# An antibody Fv against the thioesterase YigI

The antibody covers a patch of β-strands and neighbouring loops on YigI, a medium/long-chain acyl-CoA thioesterase from Alphaproteobacteria. The strands expose nonpolar side chains among polar and charged ones, and the N-terminal segment extends the site. Every structure and binding effect described here is computed, and however reasonable it looks, none has been measured.

Target sequence: MSLVKHEKLSPFVEFLGVEIVHQGDDRVATLLPPQTVLQNRKGDIHGGVLATLLDTTLGMAARGGMEEQAASSTLSLTVNYLSPARGELLCNARCVRRGRSIRFVEGQVTDNRGEVVATAIATFKVFATNNKSADRPRSGLVE

Starting Fv: VH: QVQLVQSGAEVRKPGASVKVSCKASGDNFVREAYSWVRQAPGQGLEWMGSILPHYGFIAYAQKFQGRVTITADESTSTAYMELSSLRSEDTAIYYCARSELSPLFMDSWGKGTLVTVSS VL: DIQMTQSPSTLSASIGDRVTITCRASEGIKDRLAWYQQKPGKAPKLLIYKASNLQSGAPSRFSGSGSGTDFTLTISSLQPDDFATYYCQQSNFYPYTFGGGTKLEIK

The predicted pose of the binder on its target:
């Protein structure tokens, strides 16, 4: 089993303060520390932030076991917002089906108490090597 | 505060296995990682692996892959480390340590468990 | 594996001295670095987390700095209680490697 390197996050995801907790062959966990700039007037974290957290985390799980230059593109992401999200959030994802070029991934976001505040299912197109010609796939969300 | 109580010293012959326990008082195992770090006599610290009990994530240092098994029991708030196929080089103090998930620093340590491997 | 190179390996100093210990990572680890103090026969104790944050209960004469690959632990005025071995550790990449340690001895 090879050493797992925490991949470099995109500038927007880094700006949000997302931290990688665990990145393995088919499971990934990320953390979003609390930040007032991401909240609405009620103190709840914006749904778009949750979608970005999920898209990023599920995408990493989709590329699991591939070389660190591998790329992915979101084909679909369905998010269920189950309850208000507050405080520090943990997102965990796993790849449930590994096709040759299509990966099926699921994940959830939990709060400090371990309560699930959002769930997602997604499909990703994966590429074994990163293309230098800038034809790199992009997610369907802000990634 | 979190207190980590480890099982007592062990003596084993080469080729045997050992299982060390670490009971966490004052922690609910929801948002914490538990790590195993060893220190051979006169040597530095070596991370062996970590577990996030609530989520079931486990990571091992490649050096120990295949010989180490790290588990946890949420109902008793106890983490375990089992090391198999023991060699004399495995003689060391084995520490458990606790960290919050961000930024994964070990803010609480057990007193250590001496494991001696001799014929 | 990310190699964490500490220097010096041994440092002799007198009470009241300003002491610096360095730690260099073989790849960028952001600020995911901790400093631990260990006295003989005792478990390590966290001093600094996230490169520069002083752990609750640690003396204010300890400070940490750096990001990326180069990190420094500073003791502004050495006290008798500070003679110990110091380890850095990165938590950005598995395995979470430690530096080789710096033994701080009385001169």
């Amino acid at each position: 089993m090879s050493l797992v390197k925490h991949e470099k996050l995109s500038p927007f995801v880094e700006f949000l303060g997302v931290e990688i907790v665990h990145q393995g062959d088919d499971r990934v966990a990320t953390l979003l520390p609390p930040q007032t700039v991401l909240q609405n007037r009620k103190g709840d974290i914006h749904g778009g932030v949750l979608a970005t957290l999920l898209d990023t985390t599920l995408g990493m799980a989709a590329r699991g076991g591939m070389e660190e230059q591998a790329a992915s593109s979101t084909l679909s992401l369905t998010v269920n917002y189950l309850s208000p999200a507050r405080g520090e959030l943990l997102c965990n994802a796993r790849c449930v089906r590994r096709g040759r070029s299509i990966r099926f991934v699921e994940g959830q976001v939990t709060d400090n108490r371990g309560e699930v505040v959002a769930t997602a299912i997604a499909t990703f197109k994966v590429f074994a090597t990163n293309n230098k010609s800038a034809d790199r796939p992009r997610s369907g969300l802000v990634e | 505060q979190v207190q980590l109580v480890q099982s007592g010293a062990e003596v084993r012959k080469p080729g045997a296995s050992v299982k060390v326990s670490c009971k966490a008082s004052g922690d609910n195992f929801v948002r914490e990682a538990y790590s195993w770090v060893r220190q051979a006599p006169g040597q530095g610290l070596e991370w062996m692996g970590s577990i996030l009990p609530h989520y079931g994530f486990i990571a091992y240092a490649q050096k120990f892959q295949g010989r180490v098994t790290i588990t946890a029991d949420e109902s008793t708030s106890t983490a375990y480390m089992e090391l198999s196929s023991l060699r004399s080089e495995d003689t060391a103090i084995y520490y458990c340590a606790r960290s919050e998930l961000s930024p994964l620093f070990m803010d609480s340590w057990g007193k250590g468990t001496l494991v001696t491997v001799s014929s | 594996d990310i190699q964490m190179t500490q220097s010096p390996s041994t440092l002799s100093a007198s009470i009241g001295d300003r002491v610096t210990i360095t730690c260099r990572a073989s790849e960028g680890i952001k600020d995911r670095l901790a400093w631990y103090q260990q006295k003989p026969g005792k478990a390590p104790k966290l001093l600094i987390y996230k490169a520069s944050n002083l752990q609750s209960g640690a003396p204010s004469r300890f400070s940490g700095s750096g990001s990326g690959t180069d990190f420094t632990l500073t003791i502004s005025s050495l006290q008798p209680d500070d003679f110990a071995t110091y380890y850095c550790q990165q938590s950005n990449f598995y395995p979470y490697t430690f530096g080789g340690g710096t033994k701080l001895e009385i001169k």

Numbering runs sequentially along each chain, and antibody residues are marked heavy or light. Initially the heavy chain lies mainly over the strands and the light chain along the N-terminal segment. Each round modifies the working design, the best so far, and is judged against it.

## Round 1

Heavy F57I replaces a CDR-H2 ring that rests against target H22, R27, A29 and N92. Computed binding goes up, and the replacement is kept.

Isoleucine retains only the H22 contact. Elsewhere, heavy R31 gains a hydrogen bond to the target E88 backbone and heavy Y55 settles against target T110, while light R32 loses its salt bridge to target E19. The smaller side chain may let neighbouring residues seat better.

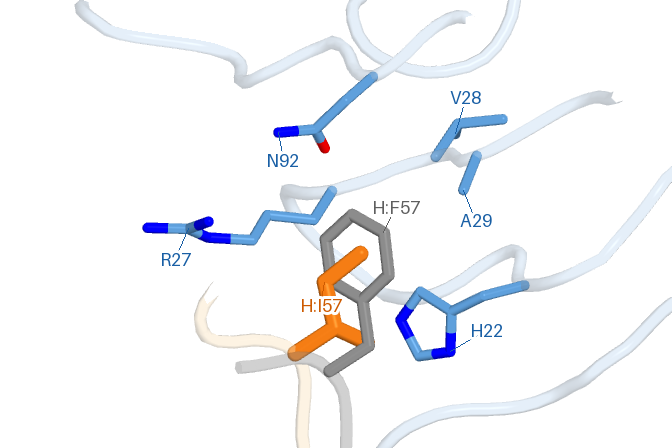
Heavy F57I, with the old side chain gray, the new one orange, and target H22, R27, A29 and N92 blue. In every panel, a dashed line is a polar contact in that particular model; the description keeps to bonds found in a majority of the models.

## Round 2

Light F93K and Y94N alter CDR-L3, where phenylalanine touches target K5, and tyrosine lies against target S2, L3, V4 and H22, hydrogen-bonding to the histidine. Predicted affinity decreases sharply.

No reliable pose emerges. Losing aromatic surface is a plausible cause, but the two replacements cannot be separated.

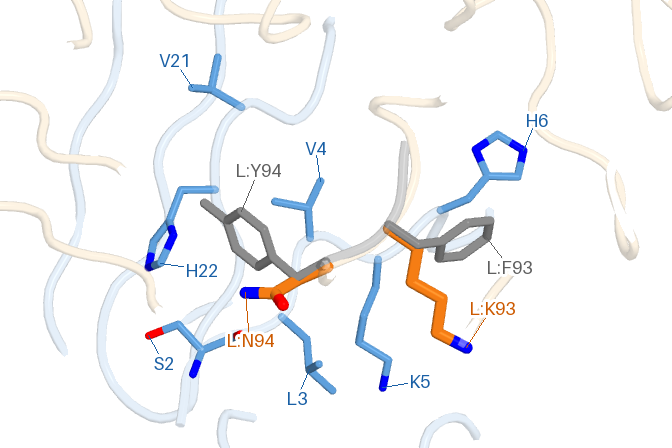
Light F93K and Y94N, overlaid on the earlier pose, with target V4, K5 and H22.

## Round 3

Heavy Y55N and I57T make CDR-H2 more polar. The tyrosine contacts target L90, hydrogen-bonds to T110 and bonds through its backbone to R27; the isoleucine touches target H22. The pair is predicted to impair binding severely.

The complex cannot be modelled with confidence. Small polar side chains probably cover these strands poorly.

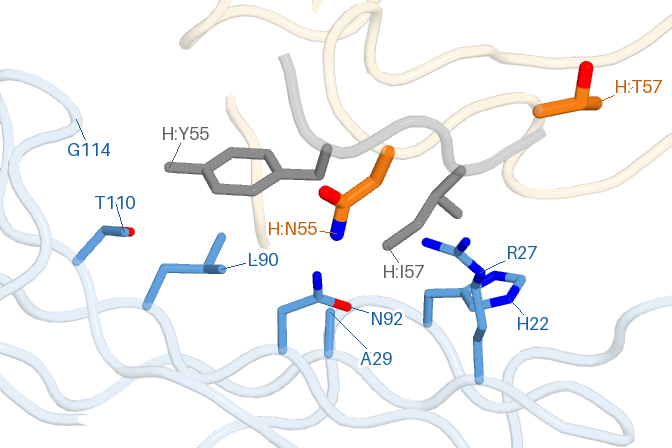
Heavy Y55N and I57T, overlaid on the earlier pose, with target H22, R27, L90 and T110.

## Round 4

Heavy Y55F removes the hydroxyl from the tyrosine bonded to target T110, and light K30Q replaces a CDR-L1 lysine touching target H6. The combination is computed to be favorable, and both enter the working design.

Phenylalanine leaves T110, keeps target R27 and L90, and adds A29 and N92, while heavy H54 now meets target L90 and T110. Glutamine hydrogen-bonds to the target H6 backbone and touches K8. Better ring placement, the new bond, or both could be responsible.

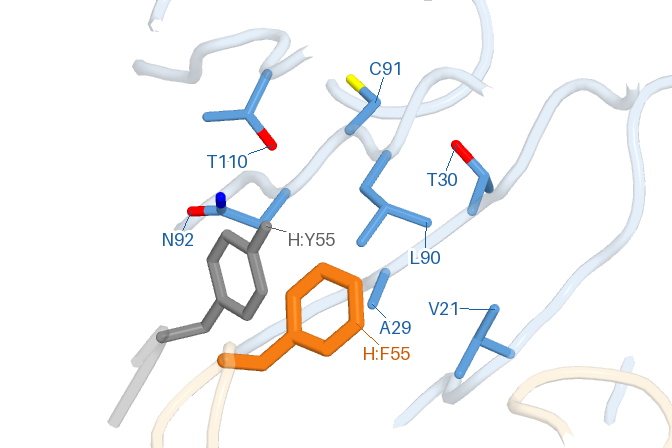
Heavy Y55F with target A29, L90, N92 and T110.

## Round 5

Heavy G56D, S99A and P103S accompany light F93A. The glycine only grazes target R27, the two CDR-H3 residues make no lasting target contact, and the phenylalanine leans on target K5. Predicted affinity increases, and all four are carried forward.

Contacts at these positions hardly change, with light A93 still reaching K5. Elsewhere, light K50 gains a salt bridge to target E19 as heavy S102 loses its bond there, and light R32 now bonds to the backbone of target H6 and E7. The benefit may be indirect.

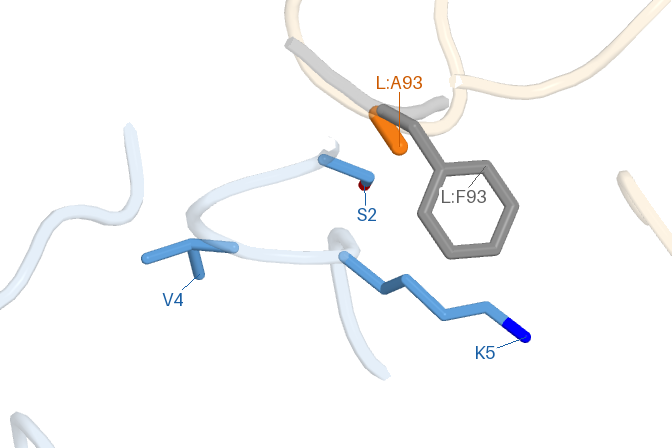
Light F93A with target S2, V4 and K5.

## Round 6

Heavy F55N exchanges the ring lying on target A29, L90 and N92 for a small amide. Computed binding goes down, so phenylalanine stays.

Asparagine preserves the backbone bond to target R27 and hydrogen-bonds to target N92, but the packing disappears. A polar bond apparently cannot repay the lost nonpolar coverage.

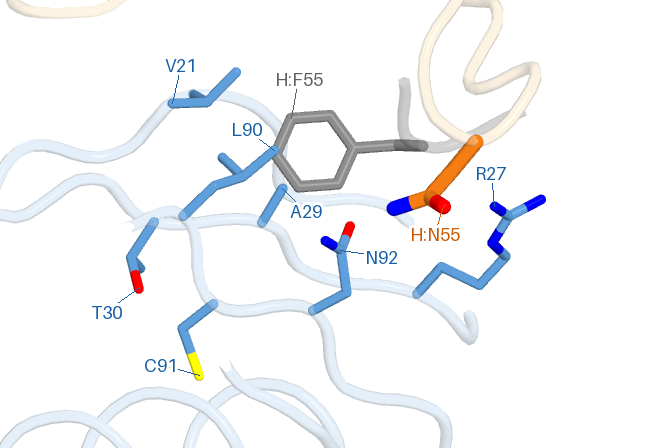
Heavy F55N with target R27, A29, L90 and N92.

## Round 7

Light S52T adds a methyl group to a CDR-L2 residue with no persistent target contact. Predicted affinity is essentially unchanged, and serine remains.

Threonine also stays clear of the target, which likely explains the indifference.

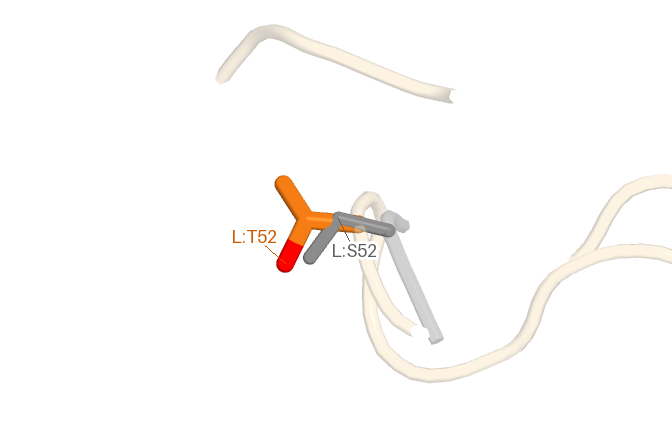
Light S52T, with no target residue near enough to draw.

## Round 8

Heavy F55L replaces the ring over target A29, L90 and N92, while light Y96Q replaces a CDR-L3 tyrosine hydrogen-bonded to target H6. Together they are predicted to diminish binding.

Leucine reaches L90 and N92 but misses A29, and glutamine finds no stable partner. Either loss could matter.

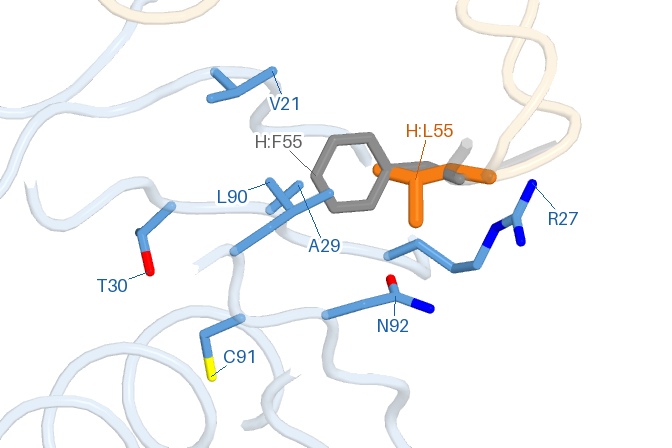
Heavy F55L with target A29, L90 and N92.

## Round 9

Light N92Y and Y94N change CDR-L3. The original asparagine pairs backbone to backbone with target H6, while the tyrosine touches target H6 and H22 and hydrogen-bonds to the latter. Computed binding goes down steeply.

Both new residues merely brush the N-terminal segment, and both hydrogen bonds vanish. This suggests that the loop helps anchor the light chain.

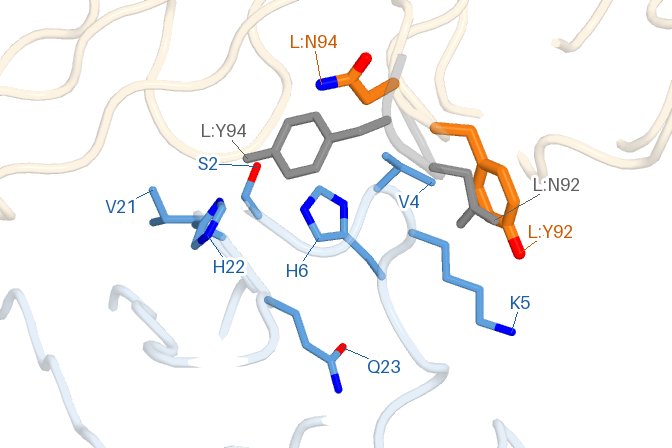
Light N92Y and Y94N with target V4, K5, H6 and H22.

## Round 10

Heavy L52T replaces a CDR-H2 leucine touching target V21. With it come light N92K, Y94K and P95V, at the two residues holding target H6 and H22 and at a proline lacking steady contact. The set is computed to be strongly unfavorable.

No trustworthy pose is available to explain this. Disruption of CDR-L3 is one possibility, consistent with round 9.

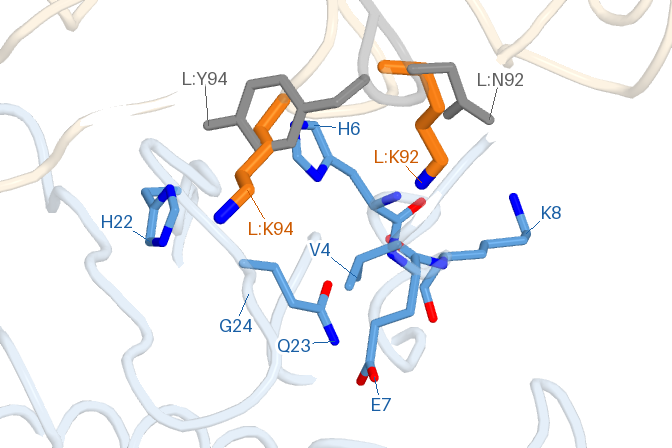
Light N92K and Y94K, overlaid on the earlier pose, with target H6, K8 and H22.

## Round 11

Heavy L52M changes the leucine on target V21. Light R32K shortens a CDR-L1 arginine that rests on target H6 and bonds to the backbone of H6 and E7. The pair is predicted to boost binding and joins the working design.

Methionine lies against target H22, while lysine touches and hydrogen-bonds to target H6. Light Y94 and Y96 lose their H6 contacts. Methionine's flexibility may help, but the contacts do not clearly explain the gain.

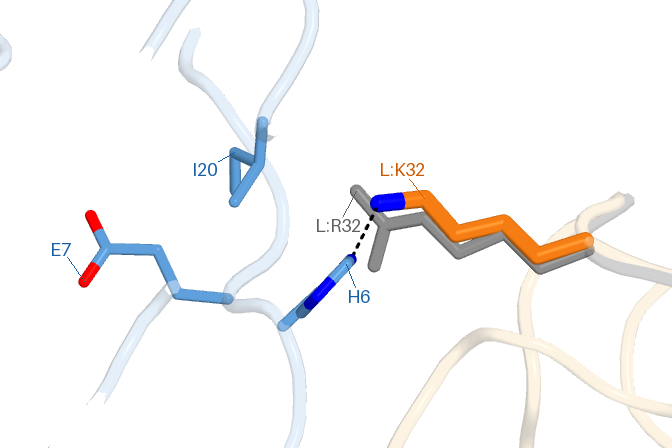
Light R32K with target H6, E7 and I20.

## Round 12

Heavy R31K replaces a CDR-H1 arginine that forms a salt bridge with target E88, bonds to the E88 and D111 backbones, and touches L90. Heavy F55W enlarges the ring covering target V21, A29, L90 and N92. Predicted affinity decreases.

Tryptophan keeps the same partners, whereas lysine touches only target N112. Losing arginine's branched array of hydrogen-bond donors is the likelier cause, although the larger ring may also carry a cost.

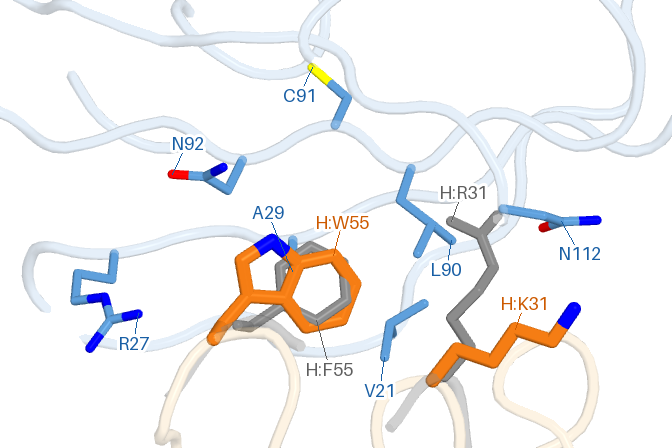
Heavy R31K and F55W with target V21, A29, L90, N92 and N112.

## Round 13

Heavy F55L removes the same ring from the strands, and light Q30K restores lysine where glutamine holds the target H6 backbone and touches K8. These replacements are predicted to impair binding greatly.

Leucine loses target V21 and A29, its backbone bond moves from target R27 to N92, and lysine makes no lasting contact. New salt bridges elsewhere, to target R27 and E19, seem unable to offset the losses on both chains.

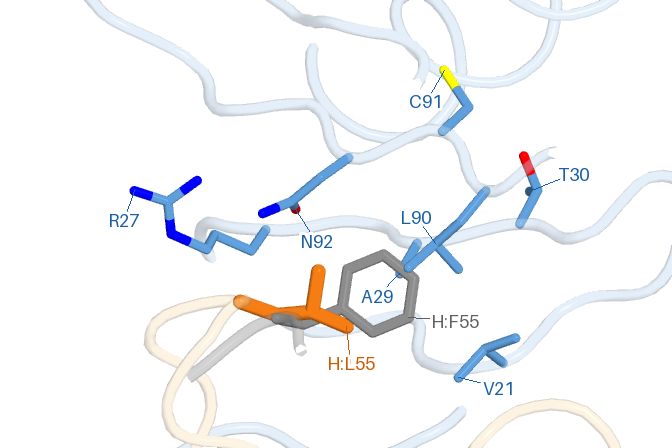
Heavy F55L with target V21, R27, A29, L90 and N92.

## Round 14

Heavy F55M alone puts a flexible chain in place of the ring on target V21, A29, L90 and N92. The replacement is computed to be unfavorable.

Methionine keeps A29 and L90 but gives up V21 and N92. Hydrophobicity alone appears insufficient, and a broad, flat ring probably spans the patch better.

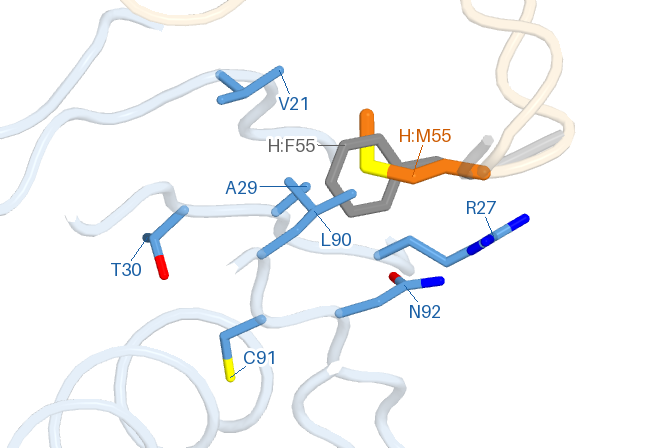
Heavy F55M with target V21, A29, L90 and N92.

## Round 15

Heavy L101I and S102L alter CDR-H3, where leucine touches target V21 and L90 and serine touches target L31. Light S91L and Y94K replace a serine grazing target H6 and the tyrosine bonded to target H22. Computed binding goes down by a large margin.

The pose shifts. Heavy L102 spreads over target E19, V21 and L31, but heavy I101 loses L90, neither new light residue holds the target, and heavy R31 loses its bonds to the target backbone. Local packing may come at the expense of the overall fit, though no single cause is isolated.

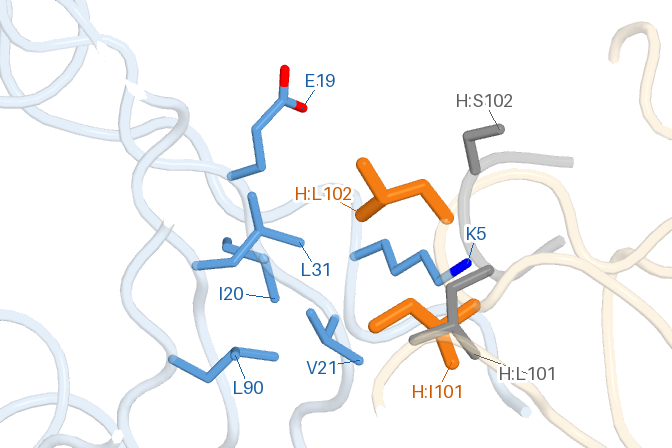
Heavy L101I and S102L, with the earlier binder overlaid on the new pose, beside target E19, V21, L31 and L90.

## The resulting design

The working design from round 11 is the best overall, with a confidently modelled interface and predicted binding far above that of the start. It carries heavy L52M, Y55F, G56D, F57I, S99A and P103S, and light K30Q, R32K and F93A.

Final Fv: VH: QVQLVQSGAEVRKPGASVKVSCKASGDNFVREAYSWVRQAPGQGLEWMGSIMPHFDIIAYAQKFQGRVTITADESTSTAYMELSSLRSEDTAIYYCARAELSSLFMDSWGKGTLVTVSS VL: DIQMTQSPSTLSASIGDRVTITCRASEGIQDKLAWYQQKPGKAPKLLIYKASNLQSGAPSRFSGSGSGTDFTLTISSLQPDDFATYYCQQSNAYPYTFGGGTKLEIK

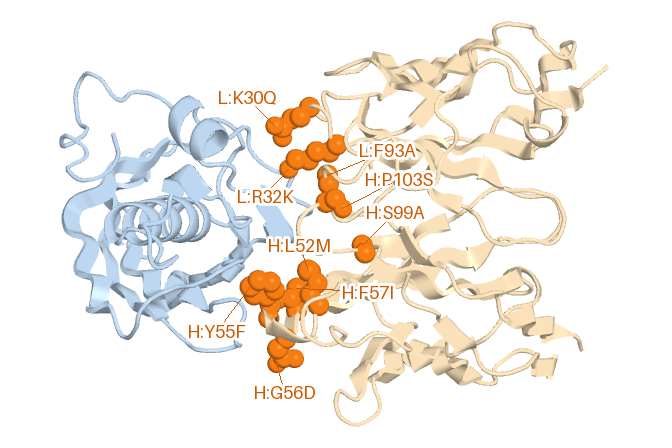
The whole final complex, with the target pale blue, the binder pale orange, and side chains that differ from the start as orange spheres.

## What this surface asks of a binder

The predictions favor phenylalanine at heavy 55, spanning target V21, A29, L90 and N92. Nonpolar heavy M52, I57, L101 and L104 cover the area around target V21 and H22. At heavy 31, arginine appears best suited to engage target E88 and the nearby backbone.

On the light chain, the favored arrangement holds target H6 through hydrogen bonds from light Q30, K32 and the backbone of light N92, while light Y94 packs against and bonds to target H22. Light E27 and K50 supply complementary charges for target K5 and E19, and alanine suffices at light 93.

The predictions argue against giving up the ring at heavy 55, where asparagine and methionine each lower computed binding on their own. They also favor keeping light Y94: every variant placing asparagine or lysine there is predicted to bind far more weakly, although each carries other replacements too.